User: The target is an RloB domain-containing protein from Pseudomonas, possibly just one domain of it.

Target sequence: MARNASSFARGEPKFAFEKKILVLCEDTKSGKQYLQEAADHFRAALVVEVAHAGVTHPSGIVEHAIQRQKKFDEVYCAIDRDSHVCFNKALDMAHAHKKITVVPSYPSFEFWILLHFGYCRKPFNRTGTRSPGAGVIKEIKTHPLLSDYDKGKDRSYFHELLGEPFNTARKMAPKVLQDAKDSNQLNPSTEIHLLIDKFELLSEPQLK

Starting minibinder, 65 residues: SEEEYLQAMEEVWAEIQQVYGQLAAAQGSGNQARAKANFRRLRALHKQNRQLKQELLEYRERQAQ

What is the site like?

Expert: It combines a helical stretch bearing target Q36, E37, D40 and H41, the nearby R43 and L46, and a patch of loop and helix from D154 to L162. Acidic side chains lie beside histidines and leucines, and the binder addresses them with two helices. All structures and outcomes here are computed, with no measured affinity behind them.

User: What does R50N do in the binder's second helix?

Expert: It is computed to be unfavorable. Binder R50 forms a salt bridge with target D40 and rests against Q36 and A45. Asparagine is shorter and uncharged, so it probably cannot stand in, though this candidate has no reliable pose to inspect. The starting design remains the current lead.

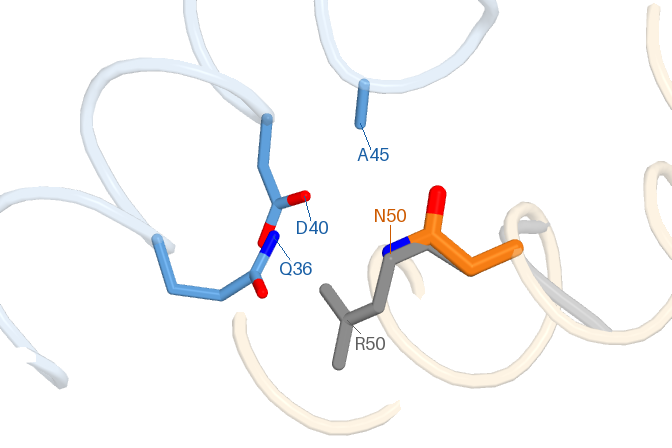
R50N overlaid on the earlier pose, with the old side chain gray, the new one orange, and target Q36, D40 and A45 blue. These views use one predicted model apiece and draw its polar contacts as dashes; some don't hold up in repeat predictions, and the text doesn't count them.

User: And H46D, one turn earlier?

Expert: The modelled interaction gets weaker. Binder H46 lies against target D40, and aspartate would plausibly bring two negative charges together. The candidate's placement is too uncertain to confirm that.

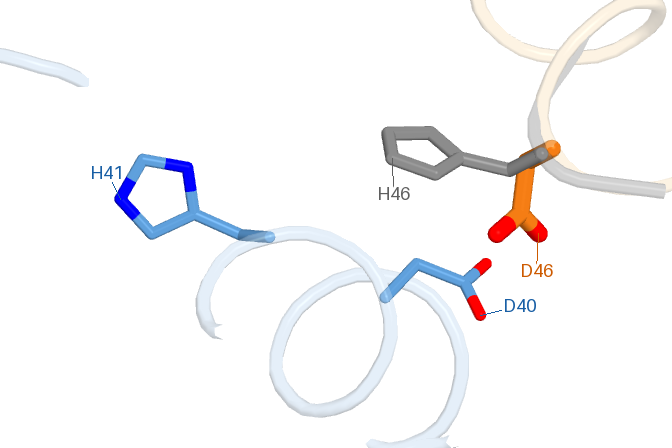
H46D overlaid on the earlier pose, with target D40 and H41.

User: What about H46F?

Expert: This too is computed to be unfavorable, with no dependable binding arrangement. Phenylalanine keeps a ring but lacks histidine's polar nitrogens, which may make it a poorer neighbor for target D40. Binder H46 stays.

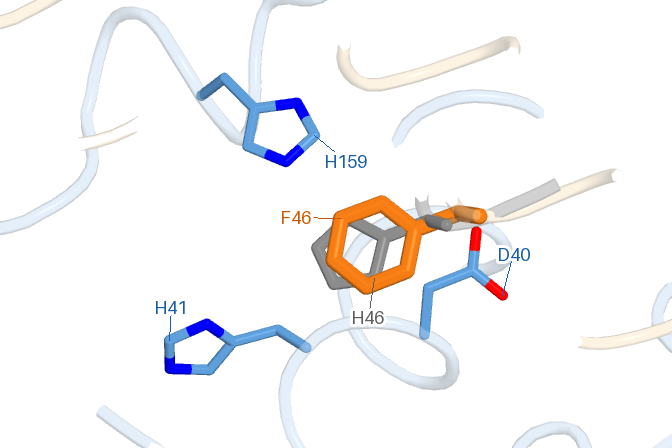
H46F with target D40, H41 and H159.

User: How does R50H fare?

Expert: It weakens the modelled interaction. Histidine is shorter than arginine and mostly neutral, so losing the salt bridge to target D40 is a likely cause, although the new contacts cannot be assigned with confidence.

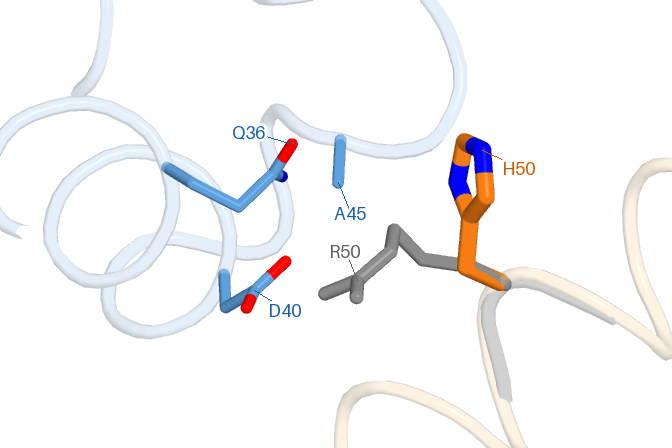
R50H overlaid on the earlier pose, with target Q36, D40 and A45.

User: What happens with Y20S in the first helix?

Expert: The replacement is computed to be unfavorable. Binder Y20 hydrogen-bonds to target H41, while the serine candidate finds no trustworthy pose. The starting design may depend on tyrosine's reach to steady this helix, and it remains the current lead.

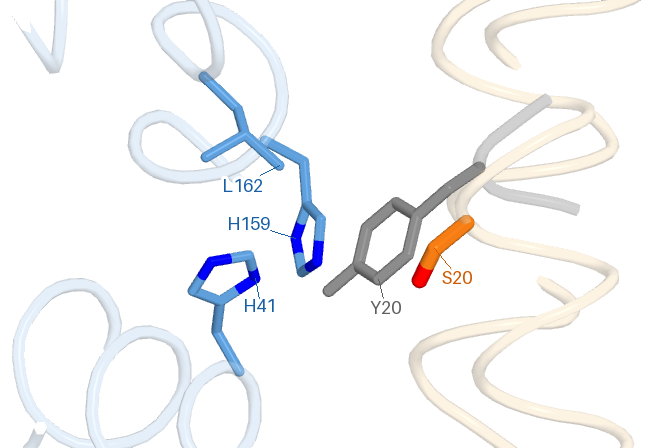
Y20S with target H41, H159 and L162.

User: And Q27K, further along that helix?

Expert: The modelled interaction gets much stronger. Binder Q27 only grazes target H159 and E160, whereas K27 hydrogen-bonds to the backbone of H159, E160 and L162. A target helix ends here, and the exposed carbonyl oxygens at such an end suit lysine's positive tip, which probably explains the gain. This candidate becomes the current lead.

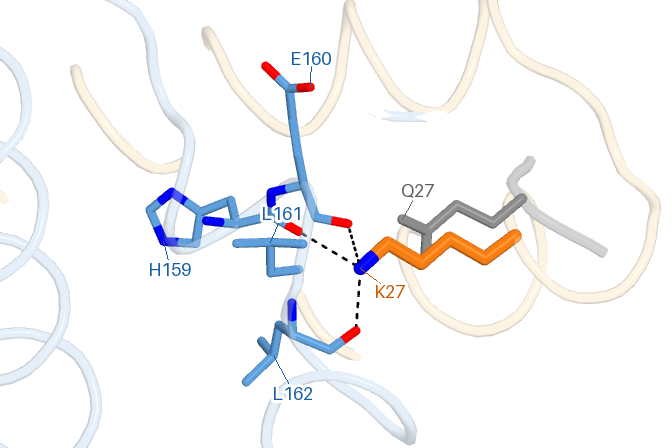
Q27K with target H159, E160, L161 and L162.

User: What does L57D do in the second helix?

Expert: It is computed to be favorable, and the current lead takes it on. Binder L57 rests on target F17, while D57 sits near the similarly charged target E18, which hardly explains a gain. However, the binder shifts: its M9 meets target L46, its K27 leans on target E160, and its K53 gains a salt bridge to target E18 while losing a hydrogen bond to the A45 backbone. The benefit may come from that rearrangement.

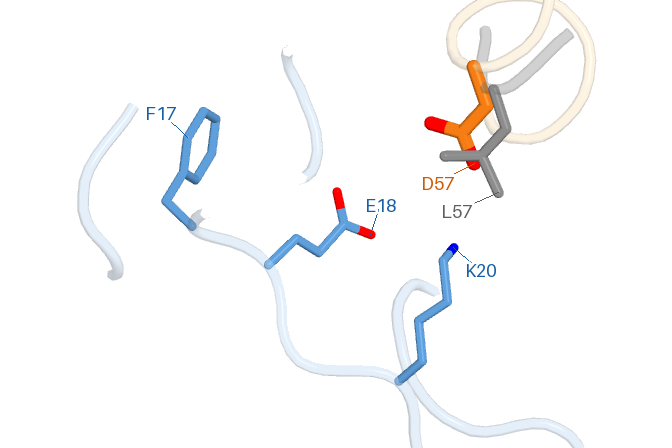
L57D with target F17, E18 and K20.

User: How about M9Y in the first helix?

Expert: The modelled interaction becomes far weaker, so M9 stays. Both side chains contact target L46, but with tyrosine the binder moves, and its D57 is no longer close to target E18. A rigid ring may fit less readily than flexible methionine, though the contacts alone do not explain so large a loss.

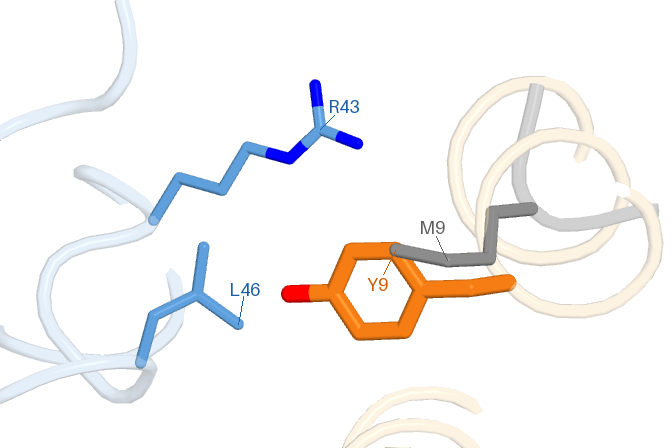
M9Y with target R43 and L46.

User: What comes of K53W in the second helix?

Expert: That candidate is computed to be unfavorable. Tryptophan preserves lysine's packing and backbone hydrogen bond with target L46, but not its salt bridge to target E18. The missing charge is the likeliest cost, and K53 is retained.

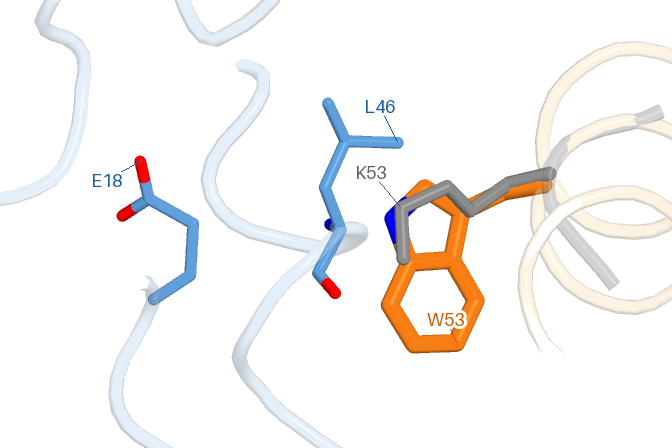
K53W with target E18 and L46.

User: And R50K?

Expert: It greatly weakens the modelled interaction. Arginine engages target Q36, D40 and A45, while lysine holds no lasting contact and the binder changes position. Charge alone seems insufficient. Together with the asparagine and histidine candidates, this suggests that arginine's length and broad hydrogen-bonding tip both matter.

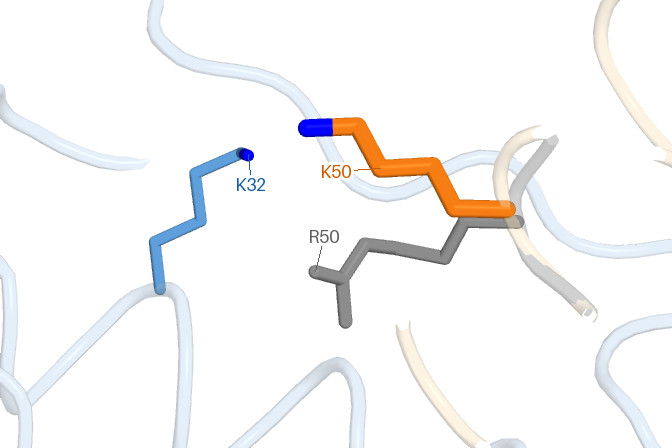
R50K with target K32, the old binder overlaid on the new pose.

User: What does F39I do, early in the second helix?

Expert: The modelled interaction gets stronger. Binder F39 lies against target S156, H159 and E160, and isoleucine keeps H159 and E160. Binder Y20 now packs against and hydrogen-bonds to target H159, and binder R43 reaches target S156. Some packing disappears: binder M9 with target L46, K27 with target E160, and R50 with target A45. The smaller side chain may let its neighbors settle around this patch. The current lead now carries Q27K, L57D and F39I.

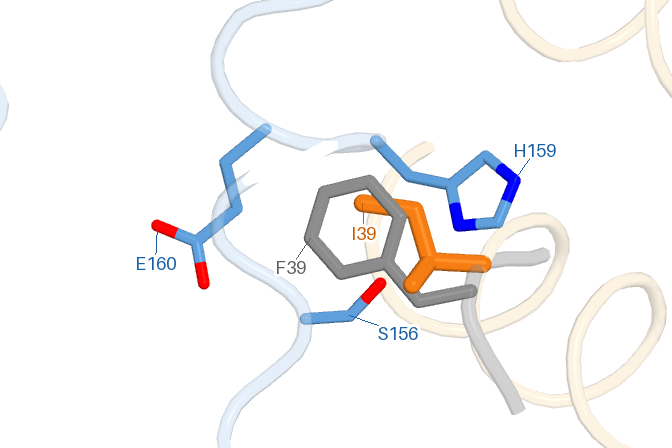
F39I with target S156, H159 and E160.

User: And I39Q at that same position?

Expert: It is computed to be unfavorable, so I39 stays. Glutamine still touches target H159 and E160, but binder Y20 loses its contacts with H159, while binder R50 regains target A45. A compact nonpolar side chain seems to seat this region better than a flexible polar one or a large ring.

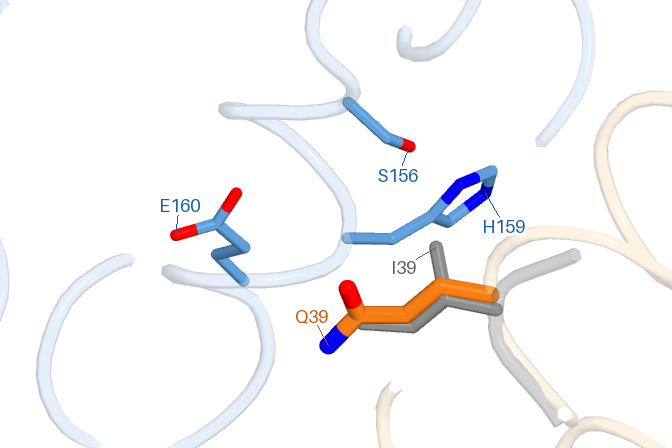
I39Q with target S156, H159 and E160.

User: What about R60A, toward the binder's C-terminus?

Expert: The modelled interaction is essentially unchanged. Binder R60 hydrogen-bonds to the target F15 backbone in the starting design, but has no stable partner in the current lead. Alanine has none either, so apparently little is lost. The replacement is not carried forward.

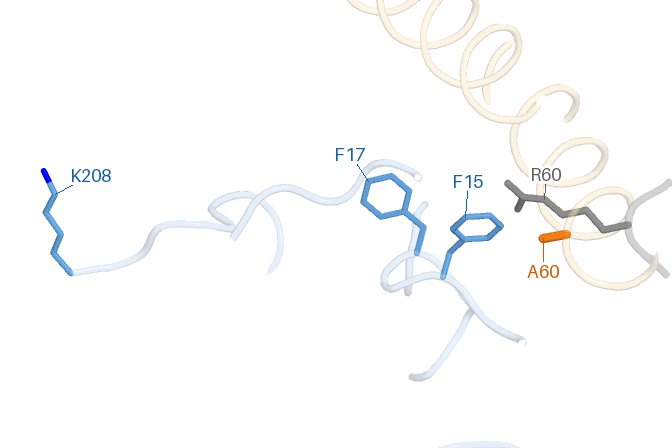
R60A with target F15, F17 and K208.

User: How does Y20N fare?

Expert: It is computed to be about neutral, and Y20 stays. Tyrosine hydrogen-bonds to target H41 and H159 and packs against both and L162, whereas asparagine merely brushes H41 and L162. The contacts do not explain this tolerance. Binder K27, absent from the Y20S candidate, may now steady the helix, but both the side chain and the background differ between those comparisons.

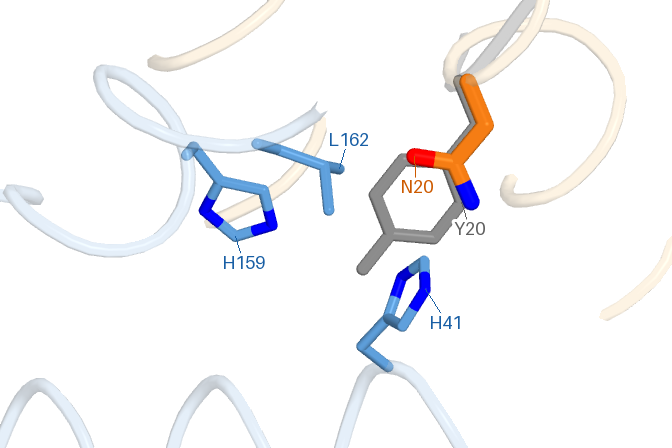
Y20N with target H41, H159 and L162.

User: What happens with H46K?

Expert: This replacement is computed to be strongly unfavorable. Lysine keeps histidine's contact with target D40, hydrogen-bonds to the target E37 backbone, and both touches and hydrogen-bonds to target H159. Meanwhile binder Y20 loses H159, though Y20N suggests that alone costs little. Perhaps the new bonds fail to repay the cost of partly burying a charge. Histidine, polar but mostly neutral, is kept.

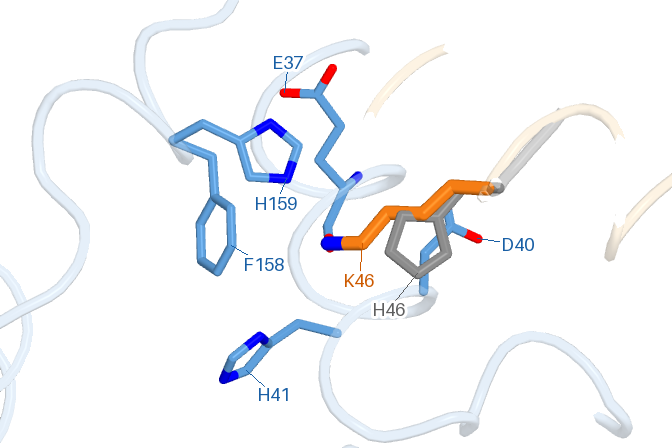
H46K with target E37, D40, H41, F158 and H159.

User: And R60E?

Expert: The modelled interaction stays about level. Where arginine has no settled contact, glutamate lies against target F15 and A16 and hydrogen-bonds to the A16 backbone. Binder K53 also switches its backbone hydrogen bond from target L46 to F17. These changes bring no clear predicted benefit, so the current lead stands.

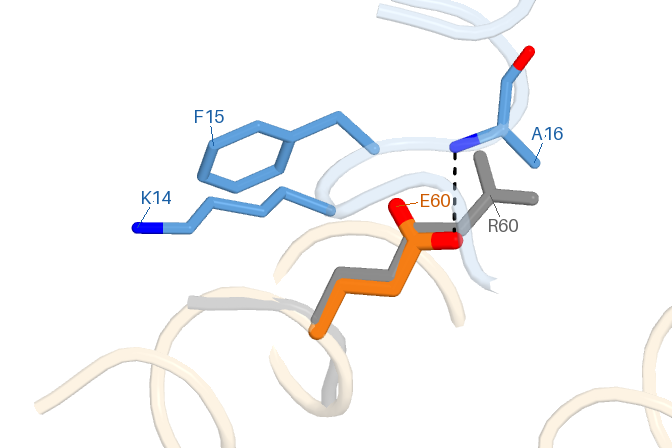
R60E with target K14, F15 and A16, the old binder overlaid on the new pose.

User: What does R43W do in the binder's second helix?

Expert: It makes the modelled interaction weaker. Binder R43 forms salt bridges with target E37 and D154 and rests on S156, while tryptophan only lies against D154. Ring packing probably cannot replace a positive charge linking two acidic parts of the site, and arginine stays.

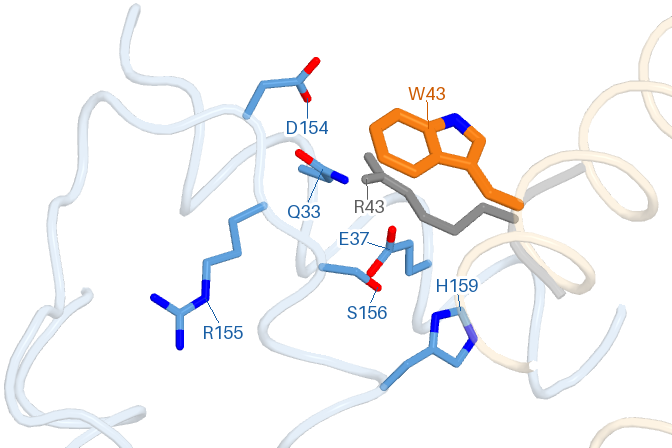
R43W with target Q33, E37, D154, R155, S156 and H159.

User: How about R60N?

Expert: It is computed to make little difference and is not adopted. The binder shifts, and asparagine just skims target P13 where arginine has no regular partner. As with alanine and glutamate, this position appears to contribute little.

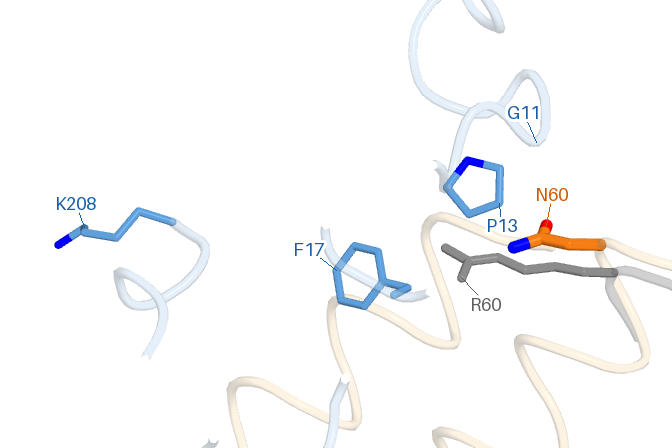
R60N with target G11, P13, F17 and K208.

User: Which candidate is best overall?

Expert: The one carrying Q27K, F39I and L57D. Its modelled interaction is far stronger than the starting design's, and its interface is predicted with confidence.

Its sequence: SEEEYLQAMEEVWAEIQQVYGQLAAAKGSGNQARAKANIRRLRALHKQNRQLKQELDEYRERQAQ

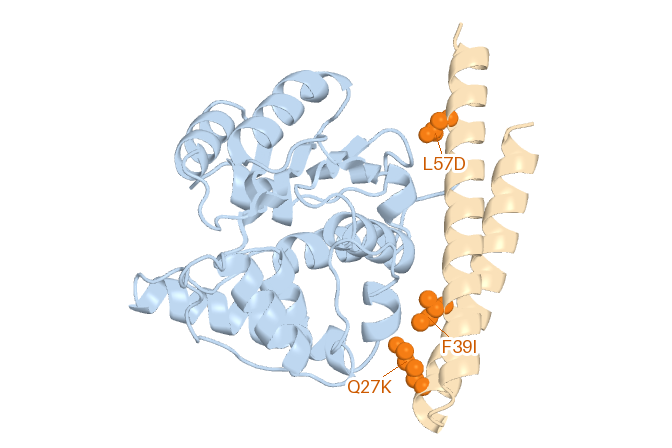
The whole final complex, with the target pale blue, the binder pale orange, and side chains that differ from the start as orange spheres.

User: What does this target want from a binder?

Expert: The predictions favor precisely placed positive side chains: binder K27 at the backbone of target H159, E160 and L162, binder R43 between target E37 and D154, and binder R50 at target D40, where even lysine is no substitute. They also prefer compact, nonpolar isoleucine at binder position 39 against target H159 and E160, histidine at 46 against target D40, and lysine over tryptophan at 53 beside target L46. Aspartate is favored over leucine at 57, possibly through how the whole binder sits.

Binder Y20 contacts target H41, H159 and L162, although asparagine does about as well in the best design. Position 60 tolerates every replacement tried. Binder E10 and W13 meet target R43, and binder L42 meets target H159, but no candidate tests their importance.

The predictions argue against large rings at binder positions 9, 39, 43 and 53, glutamine at 39, and aspartate, phenylalanine or lysine at 46. Serine at 20 is also disfavored, at least in the starting design. Across these candidates, they reward a side chain whose reach and chemistry match its partner more reliably than one that simply adds contacts.